# Mutating a nanobody against a Leptospira Knr4/Smi1-like protein

A tyrosine on one helix of the target, a Knr4/Smi1-like domain-containing protein from Leptospira, is ringed by side chains of the starting nanobody. Nearby, a target loop presents a lysine, another tyrosine and a glutamate in a row. Nothing here is measured in a lab: every structure is computed, and every outcome is judged from a predicted interface.

Target: MKNGELIKLTLETLKKRLNKNSELVCQNANGSFSTGKCVFNQPIQYEEIIRFQTKLKYELPIDYINFLMINNGCTLFEDSNFGGEILFYRLEEIESNTYEDNAEGFLKIGTIYQENIIINLKLYKKGEPNYLMVKDQHDHFLEAIKLESNFEIWFDRFIICQGEKFWNWKYQTAENYYKE

Starting nanobody: QVQLVESGGGLVQAGDSLRLSCAASGRTDKYTQDGWFRQALGKEREFVAVIQWSFDGTYYTDSVKGRFTISRDNAKNTVYLQMNSLKPEDTAVYYCARIVFEYDDDDDTPEPTTYWGQGTQVTVSS

Here is the predicted structure of the unmutated complex.
């Protein structure tokens, strides 16, 4: 499988799971159900990618470009009763949603409940496949931690996990789970 | 300095194929995107296809998907556009372009540079 192909399969399959209202039933952690709504924006044209990369002075990762060209951002797993905060920005919205200092070389592509998903463009340009990072919304970019993944592999797992923060599961040991 | 020279244009019938070539002077390194744009008479220049050298990514405008294929020959520093099943709507001057992203180790990222060829005419009659 070539880099940038997985995201196409993941999005196609997710969209097939949605009902006529763009919803699916999710089993949440701790044994509950919710109805999650997924809404996808229209595709971006590659000319817009060219303009954005020129202004940014960095090439974007191929797998993220393919995501944008299928849908220019989306909202995922919005609970019908309680809403949700899983948002991947339109490419043109990234700048206006980036208010942190020292943002050069970092791209805030989305937000998941008080956390930001970040592409480290400096790592990507060096050929590092594990360029994806996460930070608390109030942290500086340099405080972001590595997800040890590219976008498409991380996104596929995120969809499989129905929007759960699976990258934290290694810290959910039996000792930690029952501590309060 | 980069010079780009297009070749392979001409007059063909609908349904025919052509292959455009874009020979580049100068060295092609990582962080380069090569592409084709076209301009029909009385219209603005539009994107056709691009190939990224770093990760071999290829992208096409919707009207040419499945008919056109962009490729490269690293040894010849040459980019090709294979145009199959040509339509009268594909009639245009085709321009090769190269976008070079310069990455400075000193944390000062310069503006990318875009180089353009002079163009080659493609005419598709019905």
């Amino acid at each position: 499988m070539k880099n940038g192909e997985l995201i196409k399969l993941t999005l196609e399959t997710l969209k097939k799971r949605l009902n006529k209202n763009s919803e699916l039933v999710c089993q949440n952690a701790n044994g509950s159900f919710s109805t999650g709504k997924c809404v996808f924006n229209q595709p971006i044209q590659y000319e817009e990618i060219i303009r954005f990369q020129t202004k940014l002075k960095y090439e974007l990762p191929i797998d993220y470009i393919n995501f944008l060209m299928i849908n220019n951002g989306c909202t995922l797993f919005e609970d019908s009763n309680f809403g949700g905060e899983i948002l991947f920005y339109r490419l043109e919205e990234i700048e206006s949603n980036t208010y942190e200092d020292n943002a050069e070389g970092f791209l805030k592509i989305g937000t998941i409940y008080q956390e930001n998903i970040i592409i480290n463009l400096k790592l990507y340009k060096k050929g590092e496949p594990n360029y994806l990072m996460v930070k608390d919304q109030h942290d500086h970019f340099l405080e972001a931690i590595k997800l040890e993944s590219n976008f498409e592999i991380w996104f596929d797992r995120f969809i499989i996990c129905q929007g759960e923060k699976f990258w934290n599961w290694k810290y959910q040991t039996a000792e930690n789970y029952y501590k309060e | 300095q980069v010079q780009l020279v297009e070749s392979g244009g001409g007059l063909v019938q609908a349904g025919d194929s052509l292959r455009l070539s874009c020979a580049a002077s100068g060295r092609t390194d990582k962080y380069t995107q090569d592409g084709w744009f076209r301009q029909a008479l009385g219209k603005e220049r539009e994107f056709v296809a691009v190939i990224q050298w770093s990760f071999d990514g290829t992208y096409y405008t919707d009207s040419v998907k499945g008919r056109f294929t962009i490729s490269r020959d690293n040894a010849k520093n040459t980019v090709y556009l294979q145009m199959n099943s040509l339509k009268p709507e594909d009639t245009a001057v085709y321009y090769c372009a190269r976008i070079v992203f310069e990455y400075d180790d000193d944390d000062d990222t310069p503006e990318p540079t875009t180089y353009w060829g002079q163009g080659t005419q493609v005419t598709v009659s019905s």

Numbering runs sequentially along each chain and follows no antibody scheme. All mutations are in the binder, and each mutant is compared with the parent, the best design so far.

## Pro112Leu

Is Pro112Leu a predicted upgrade? No, it is a large downgrade.

Pro112, in CDR3, rests against the target's Thr54 and Lys57, where a helix gives way to a loop. With leucine, the complex cannot be modelled with confidence. The longer side chain may not fit there, and the parent stays.

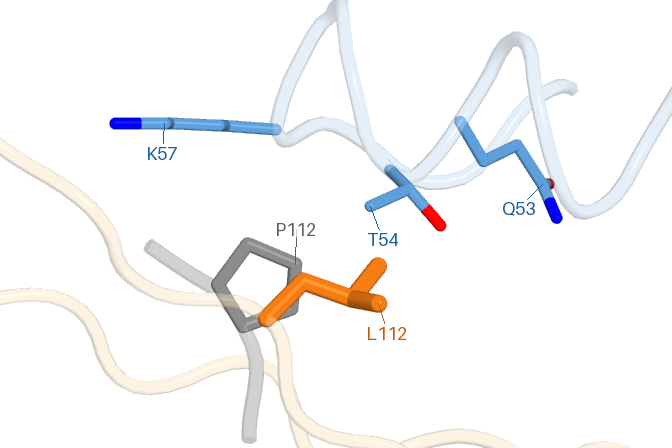
Pro112Leu beside Gln53, Thr54 and Lys57, with the old side chain gray, the new one orange and target residues blue. Dashes in these pictures mark polar contacts in a single prediction; the text goes by what most predictions agree on, which may be fewer bonds.

## Phe55Glu

Does Phe55Glu reduce the predicted affinity? No, it seems to increase.

Phe55, in CDR2, lies against the target's Ile62 and Tyr124. Glutamate finds no consistent partner, although the binder's Gln33 now packs against target Glu59. These contacts do not readily explain the gain. The mutant becomes the parent.

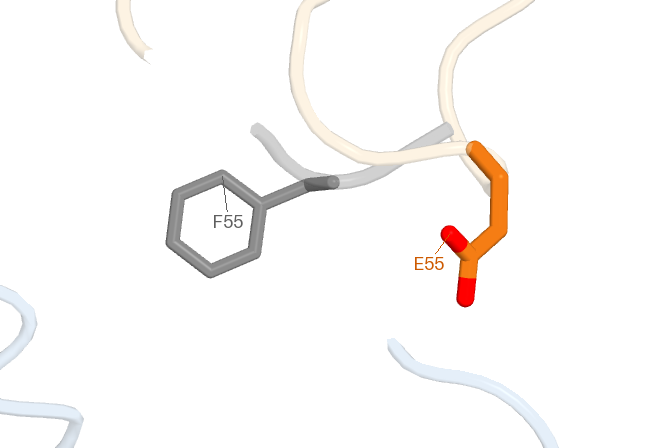
Phe55Glu, with the old binder laid onto the new pose and no target residue near enough to draw.

## Tyr31His/Ser54Arg

Is Tyr31His/Ser54Arg predicted to enhance affinity, reduce it or leave it alone? To enhance it.

In CDR1, Tyr31 hydrogen-bonds to the backbone of target Lys125. Histidine bonds to target Glu59 instead, while the binder's Gln33 loses its hold on that residue. In CDR2, Ser54 only grazes target Ile62, whereas arginine reaches target Tyr124, packing on it and bonding to its backbone. That reach plausibly helps, but either mutation could be responsible. Both are carried forward.

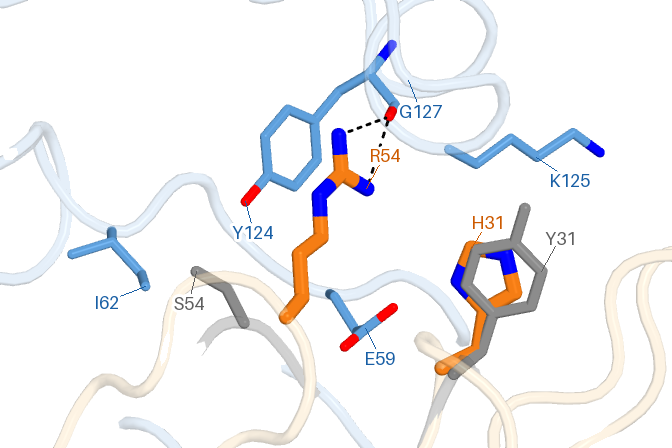
Tyr31His/Ser54Arg with target Glu59, Ile62, Tyr124 and Lys125.

## Phe101Asp

After Phe101Asp, does predicted binding go down? Yes, steeply.

Phe101, in CDR3, lies across the target's Gln53, Lys57, Tyr58 and Glu59. The aspartate mutant yields no reliable pose. It probably suffers from trading a broad nonpolar ring for a small negative group close to Glu59. The parent stays.

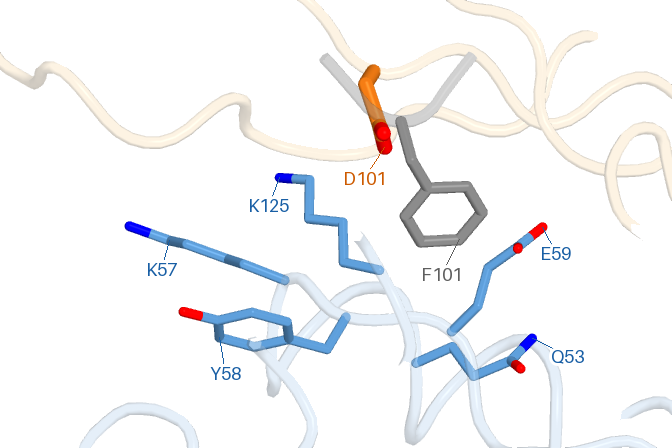
Phe101Asp with target Gln53, Lys57, Tyr58 and Glu59.

## Glu55Asp/Pro112Ala

Is Glu55Asp/Pro112Ala an upgrade in the predictions? No, more of a sidegrade.

In the current parent, Glu55 hydrogen-bonds to target Asn3 and packs on Ile62; the shorter aspartate keeps only the packing. Ala112 still meets target Lys57 but no longer Thr54. Elsewhere in CDR3, Thr109 loses its bond to target Tyr58, Pro110 settles on Lys57 and Tyr58, and Glu111 swaps packing on Lys57 for a salt bridge. Gains and losses may cancel, and the parent stays.

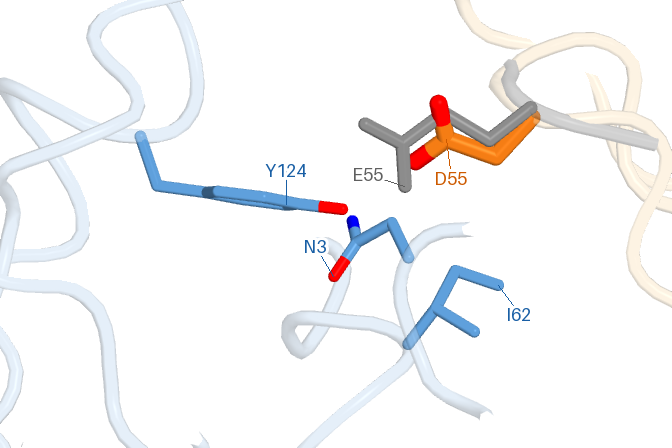
Glu55Asp with target Asn3, Ile62 and Tyr124.

## Val50Ile/Phe101Trp/Tyr103Phe

Does Val50Ile/Phe101Trp/Tyr103Phe lower the modelled affinity? Yes, it seems to fall sharply.

Ile50, in CDR2, packs on target Tyr46 as valine does, and Trp101 keeps phenylalanine's partners. Tyr103, in CDR3, packs on target Tyr58 and Lys125 and hydrogen-bonds to Glu59, including its backbone. Lacking the hydroxyl, Phe103 merely brushes Lys125. The binder's Gln33 also replaces His31 in bonding to Glu59. Position 103 changes most visibly, but the blame cannot be divided from this mutant alone. It is discarded.

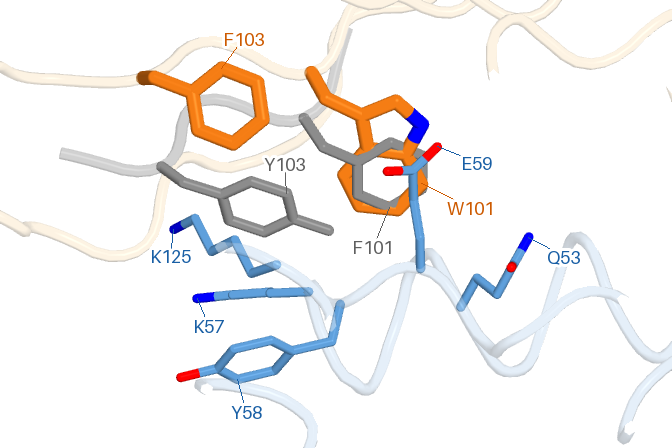
Phe101Trp and Tyr103Phe with target Gln53, Lys57, Tyr58, Glu59 and Lys125.

## Phe101Leu

Would you class Phe101Leu as affinity-enhancing, affinity-reducing or neutral? It is predicted to be strongly affinity-reducing.

Leucine keeps the target's Gln53 and Glu59 but gives up Lys57 and Tyr58. The binder also loses hydrogen bonds from His31 and Tyr103 to Glu59, and from Thr109 to Tyr58. Being hydrophobic is apparently not enough: the flat ring may steady the surrounding contacts. The parent stays.

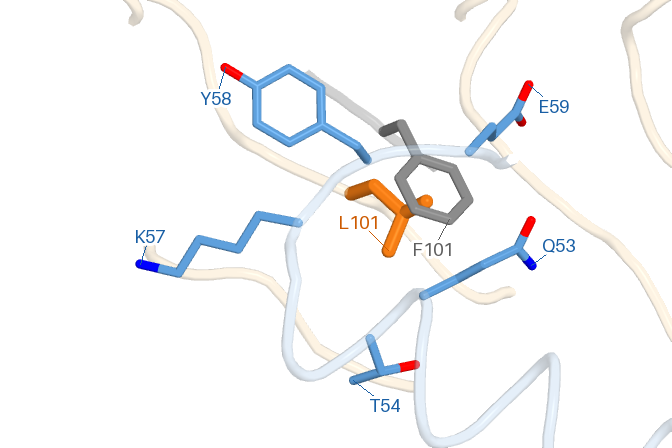
Phe101Leu with target Gln53, Lys57, Tyr58 and Glu59.

## Tyr59His/Phe101Ala

With Tyr59His/Phe101Ala, is binding expected to go down? Yes, a long way.

The binder's Tyr59, in CDR2, packs on target Tyr46, Ile65 and Met69 and hydrogen-bonds to Asn66. Histidine offers that largely nonpolar patch a smaller, more polar ring, while alanine removes the ring at 101 entirely. No convincing complex emerges. Either loss might suffice, and neither mutation is kept.

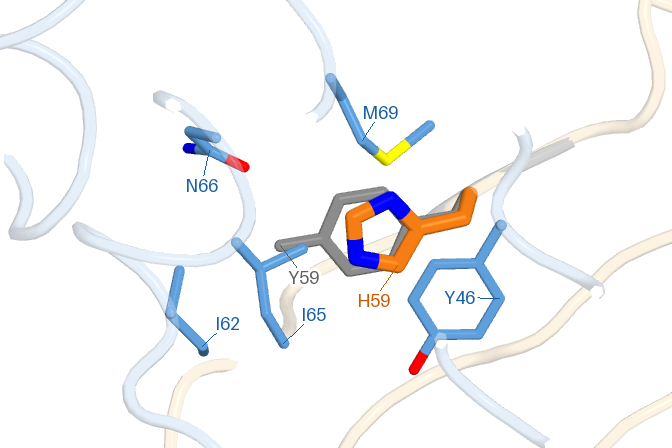
Tyr59His, laid onto the earlier design's pose, with target Tyr46, Ile65, Asn66 and Met69.

## Arg54Gly/Tyr103Leu/Thr109Tyr

Is Arg54Gly/Tyr103Leu/Thr109Tyr a computed upgrade? No, a severe downgrade.

Gly54 lets go of target Tyr124, and the neighbouring Glu55 loses target Asn3 and Ile62. Leu103 gives up the bonds to target Glu59 and scarcely meets Lys125. In CDR3, Thr109 packs on target Lys57 and bonds to Tyr58; tyrosine packs on both and on Lys125, to which it bonds instead. Any benefit from that spread seems outweighed by the losses. The parent stays.

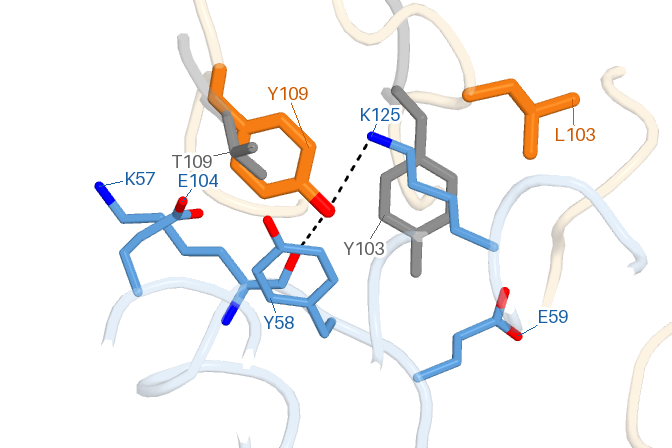
Tyr103Leu and Thr109Tyr with target Lys57, Tyr58, Glu59, Glu104 and Lys125.

## Phe101Trp

Does Phe101Trp alone reduce the predicted affinity? Yes, it seems to decrease.

Tryptophan meets the same target residues as phenylalanine, but the binder's Pro112 loses target Lys57. The larger ring may nudge CDR3 out of place. The drop is smaller than with Val50Ile/Phe101Trp/Tyr103Phe, suggesting that at least one of those other mutations adds harm. Phe101 is retained.

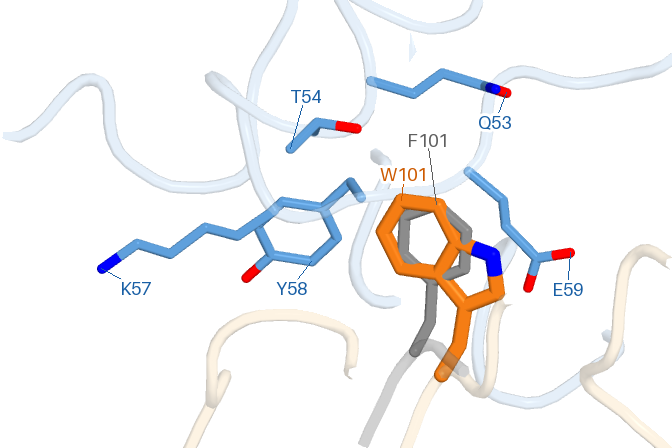
Phe101Trp with target Gln53, Thr54, Lys57, Tyr58 and Glu59.

## Asp56Ser/Tyr103Lys

Which describes Asp56Ser/Tyr103Lys in the predictions: affinity-enhancing, reducing or neutral? Affinity-reducing.

Asp56, in CDR2, only skims target Lys2, and serine has no lasting contact. Lys103 abandons tyrosine's contacts with target Tyr58 and Glu59 and hardly touches Lys125, while the binder's Thr109 loses its bond to Tyr58. Both mutations make the binder more positive near a target lysine, which may be unfavorable. The parent stays.

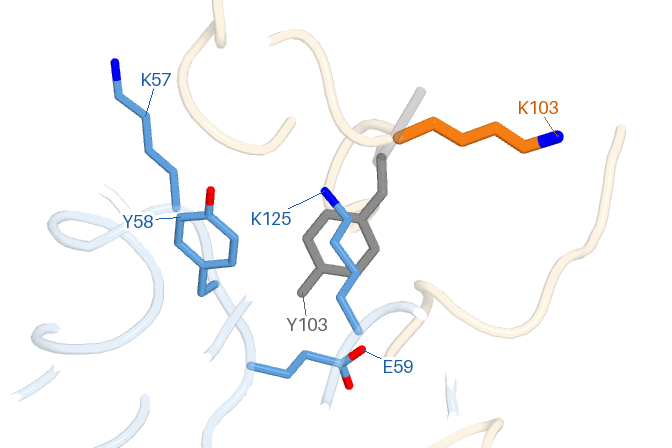
Tyr103Lys with target Lys57, Tyr58, Glu59 and Lys125.

## Pro112Val

After Pro112Val, does modelled binding go down? No, it goes up instead.

Valine keeps proline's contacts with target Thr54 and Lys57. The binder's His31 gains packing on target Glu59 and Lys125, and Pro110 on Lys57, although Thr109 loses its bond to Tyr58 and Glu111 its packing on Lys57. Valine is plausibly compact enough to fit where leucine does not, yet large enough to reach Thr54, which alanine misses. This mutant becomes the parent.

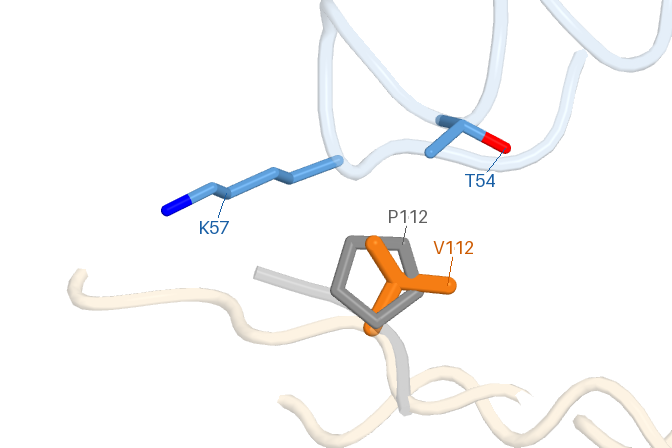
Pro112Val with target Thr54 and Lys57.

## Lys30Arg/Tyr103Asp

Is Lys30Arg/Tyr103Asp expected to be an upgrade? No, it is a sidegrade.

Lys30, in CDR1, brushes target Glu59, Lys125 and Lys126, and arginine brushes only Glu59. Asp103 gives up tyrosine's packing and hydrogen bonds but forms a salt bridge with target Lys125. The binder's Gln33 takes over from His31 at Glu59. The charge pair may compensate in a way that phenylalanine, leucine and lysine cannot. The parent stays.

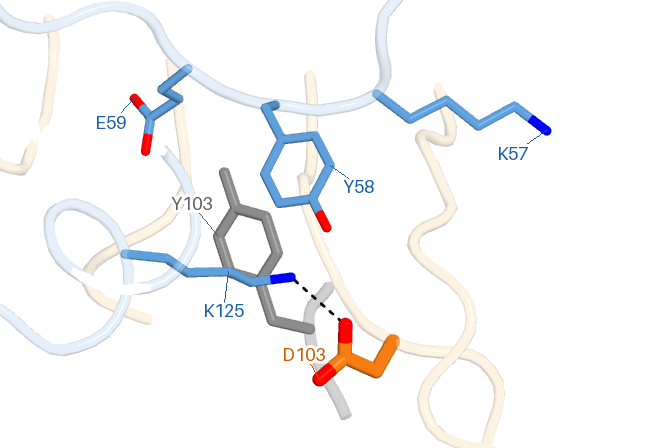
Tyr103Asp with target Lys57, Tyr58, Glu59 and Lys125.

## Lys30His/Phe101Val

Does Lys30His/Phe101Val weaken the computed affinity? Yes, it seems to drop drastically.

This mutant cannot be placed on the target with confidence. Lys30 has only glancing contacts to lose, whereas valine is probably too small to cover target Gln53 and the Lys57 to Glu59 loop as Phe101 does. Position 101 is the likelier cause, though it is not isolated here. The parent stays.

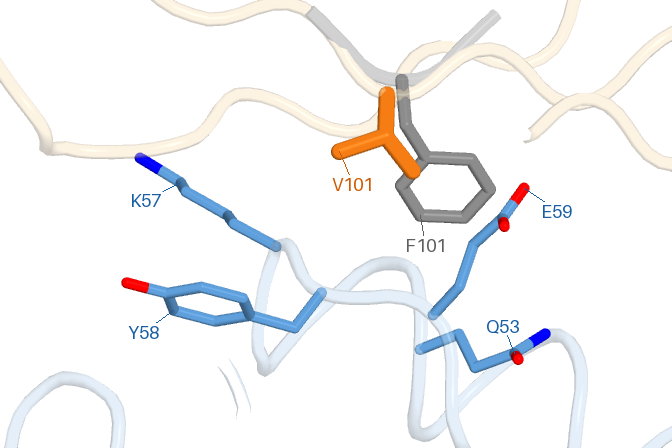
Phe101Val with target Gln53, Lys57, Tyr58 and Glu59.

## Gln52Leu/Gly57Ala/Tyr103Asp

How would you categorise the predicted effect of Gln52Leu/Gly57Ala/Tyr103Asp? Affinity-enhancing.

In CDR2, Gln52 bonds to target Tyr46 and packs on Ile62, while leucine only grazes both. Alanine's methyl group packs on Ile62, which Gly57 hardly reaches. The binder's Arg54 adds packing on Ile62 and another bond to target Tyr124, and Gln33 bonds to target Glu59. Asp103 again pairs with target Lys125. Since Tyr103Asp brings no gain alongside Lys30Arg, a snugger CDR2 may be responsible, but no single mutation can be credited. All three are kept.

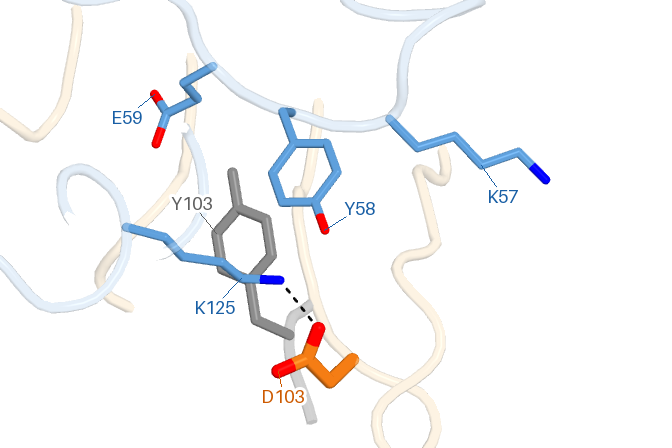
Tyr103Asp with target Lys57, Tyr58, Glu59 and Lys125.

## The resulting nanobody

The best design is Tyr31His/Gln52Leu/Ser54Arg/Phe55Glu/Gly57Ala/Tyr103Asp/Pro112Val. Its interface is modelled with confidence, and it is predicted to be far better than the start.

Final sequence: QVQLVESGGGLVQAGDSLRLSCAASGRTDKHTQDGWFRQALGKEREFVAVILWREDATYYTDSVKGRFTISRDNAKNTVYLQMNSLKPEDTAVYYCARIVFEDDDDDDTPEVTTYWGQGTQVTVSS

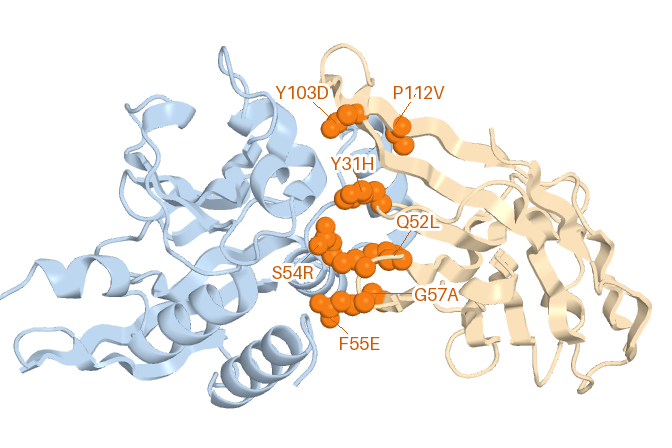
The final complex, with the target pale blue, the binder pale orange and side chains that differ from the start as orange spheres.

## What this target wants

The predictions most clearly favor phenylalanine at binder position 101, against target Gln53, Lys57, Tyr58 and Glu59. Every mutant replacing it fares worse, including those with only leucine or tryptophan substituted. At 112, beside target Thr54 and Lys57, they favor compact valine over proline and strongly disfavor leucine.

At 103, they accept a tyrosine that bonds to target Glu59 or an aspartate that pairs with Lys125. Phenylalanine, leucine and lysine appear only in poorer mutants, though always with other mutations.

Around target Ile62 and Tyr124, they prefer glutamate to phenylalanine at binder position 55. A far-reaching Arg54 and a small Ala57 also appear to suit this patch, as His31 does near target Lys125, but none is tested alone.

Finally, the binder's Phe47, Val50 and Tyr59 pack around target Tyr46, and Gln33 hydrogen-bonds to it, in both the starting and final models. The predictions support keeping that mostly nonpolar cradle, although its members are never tested individually.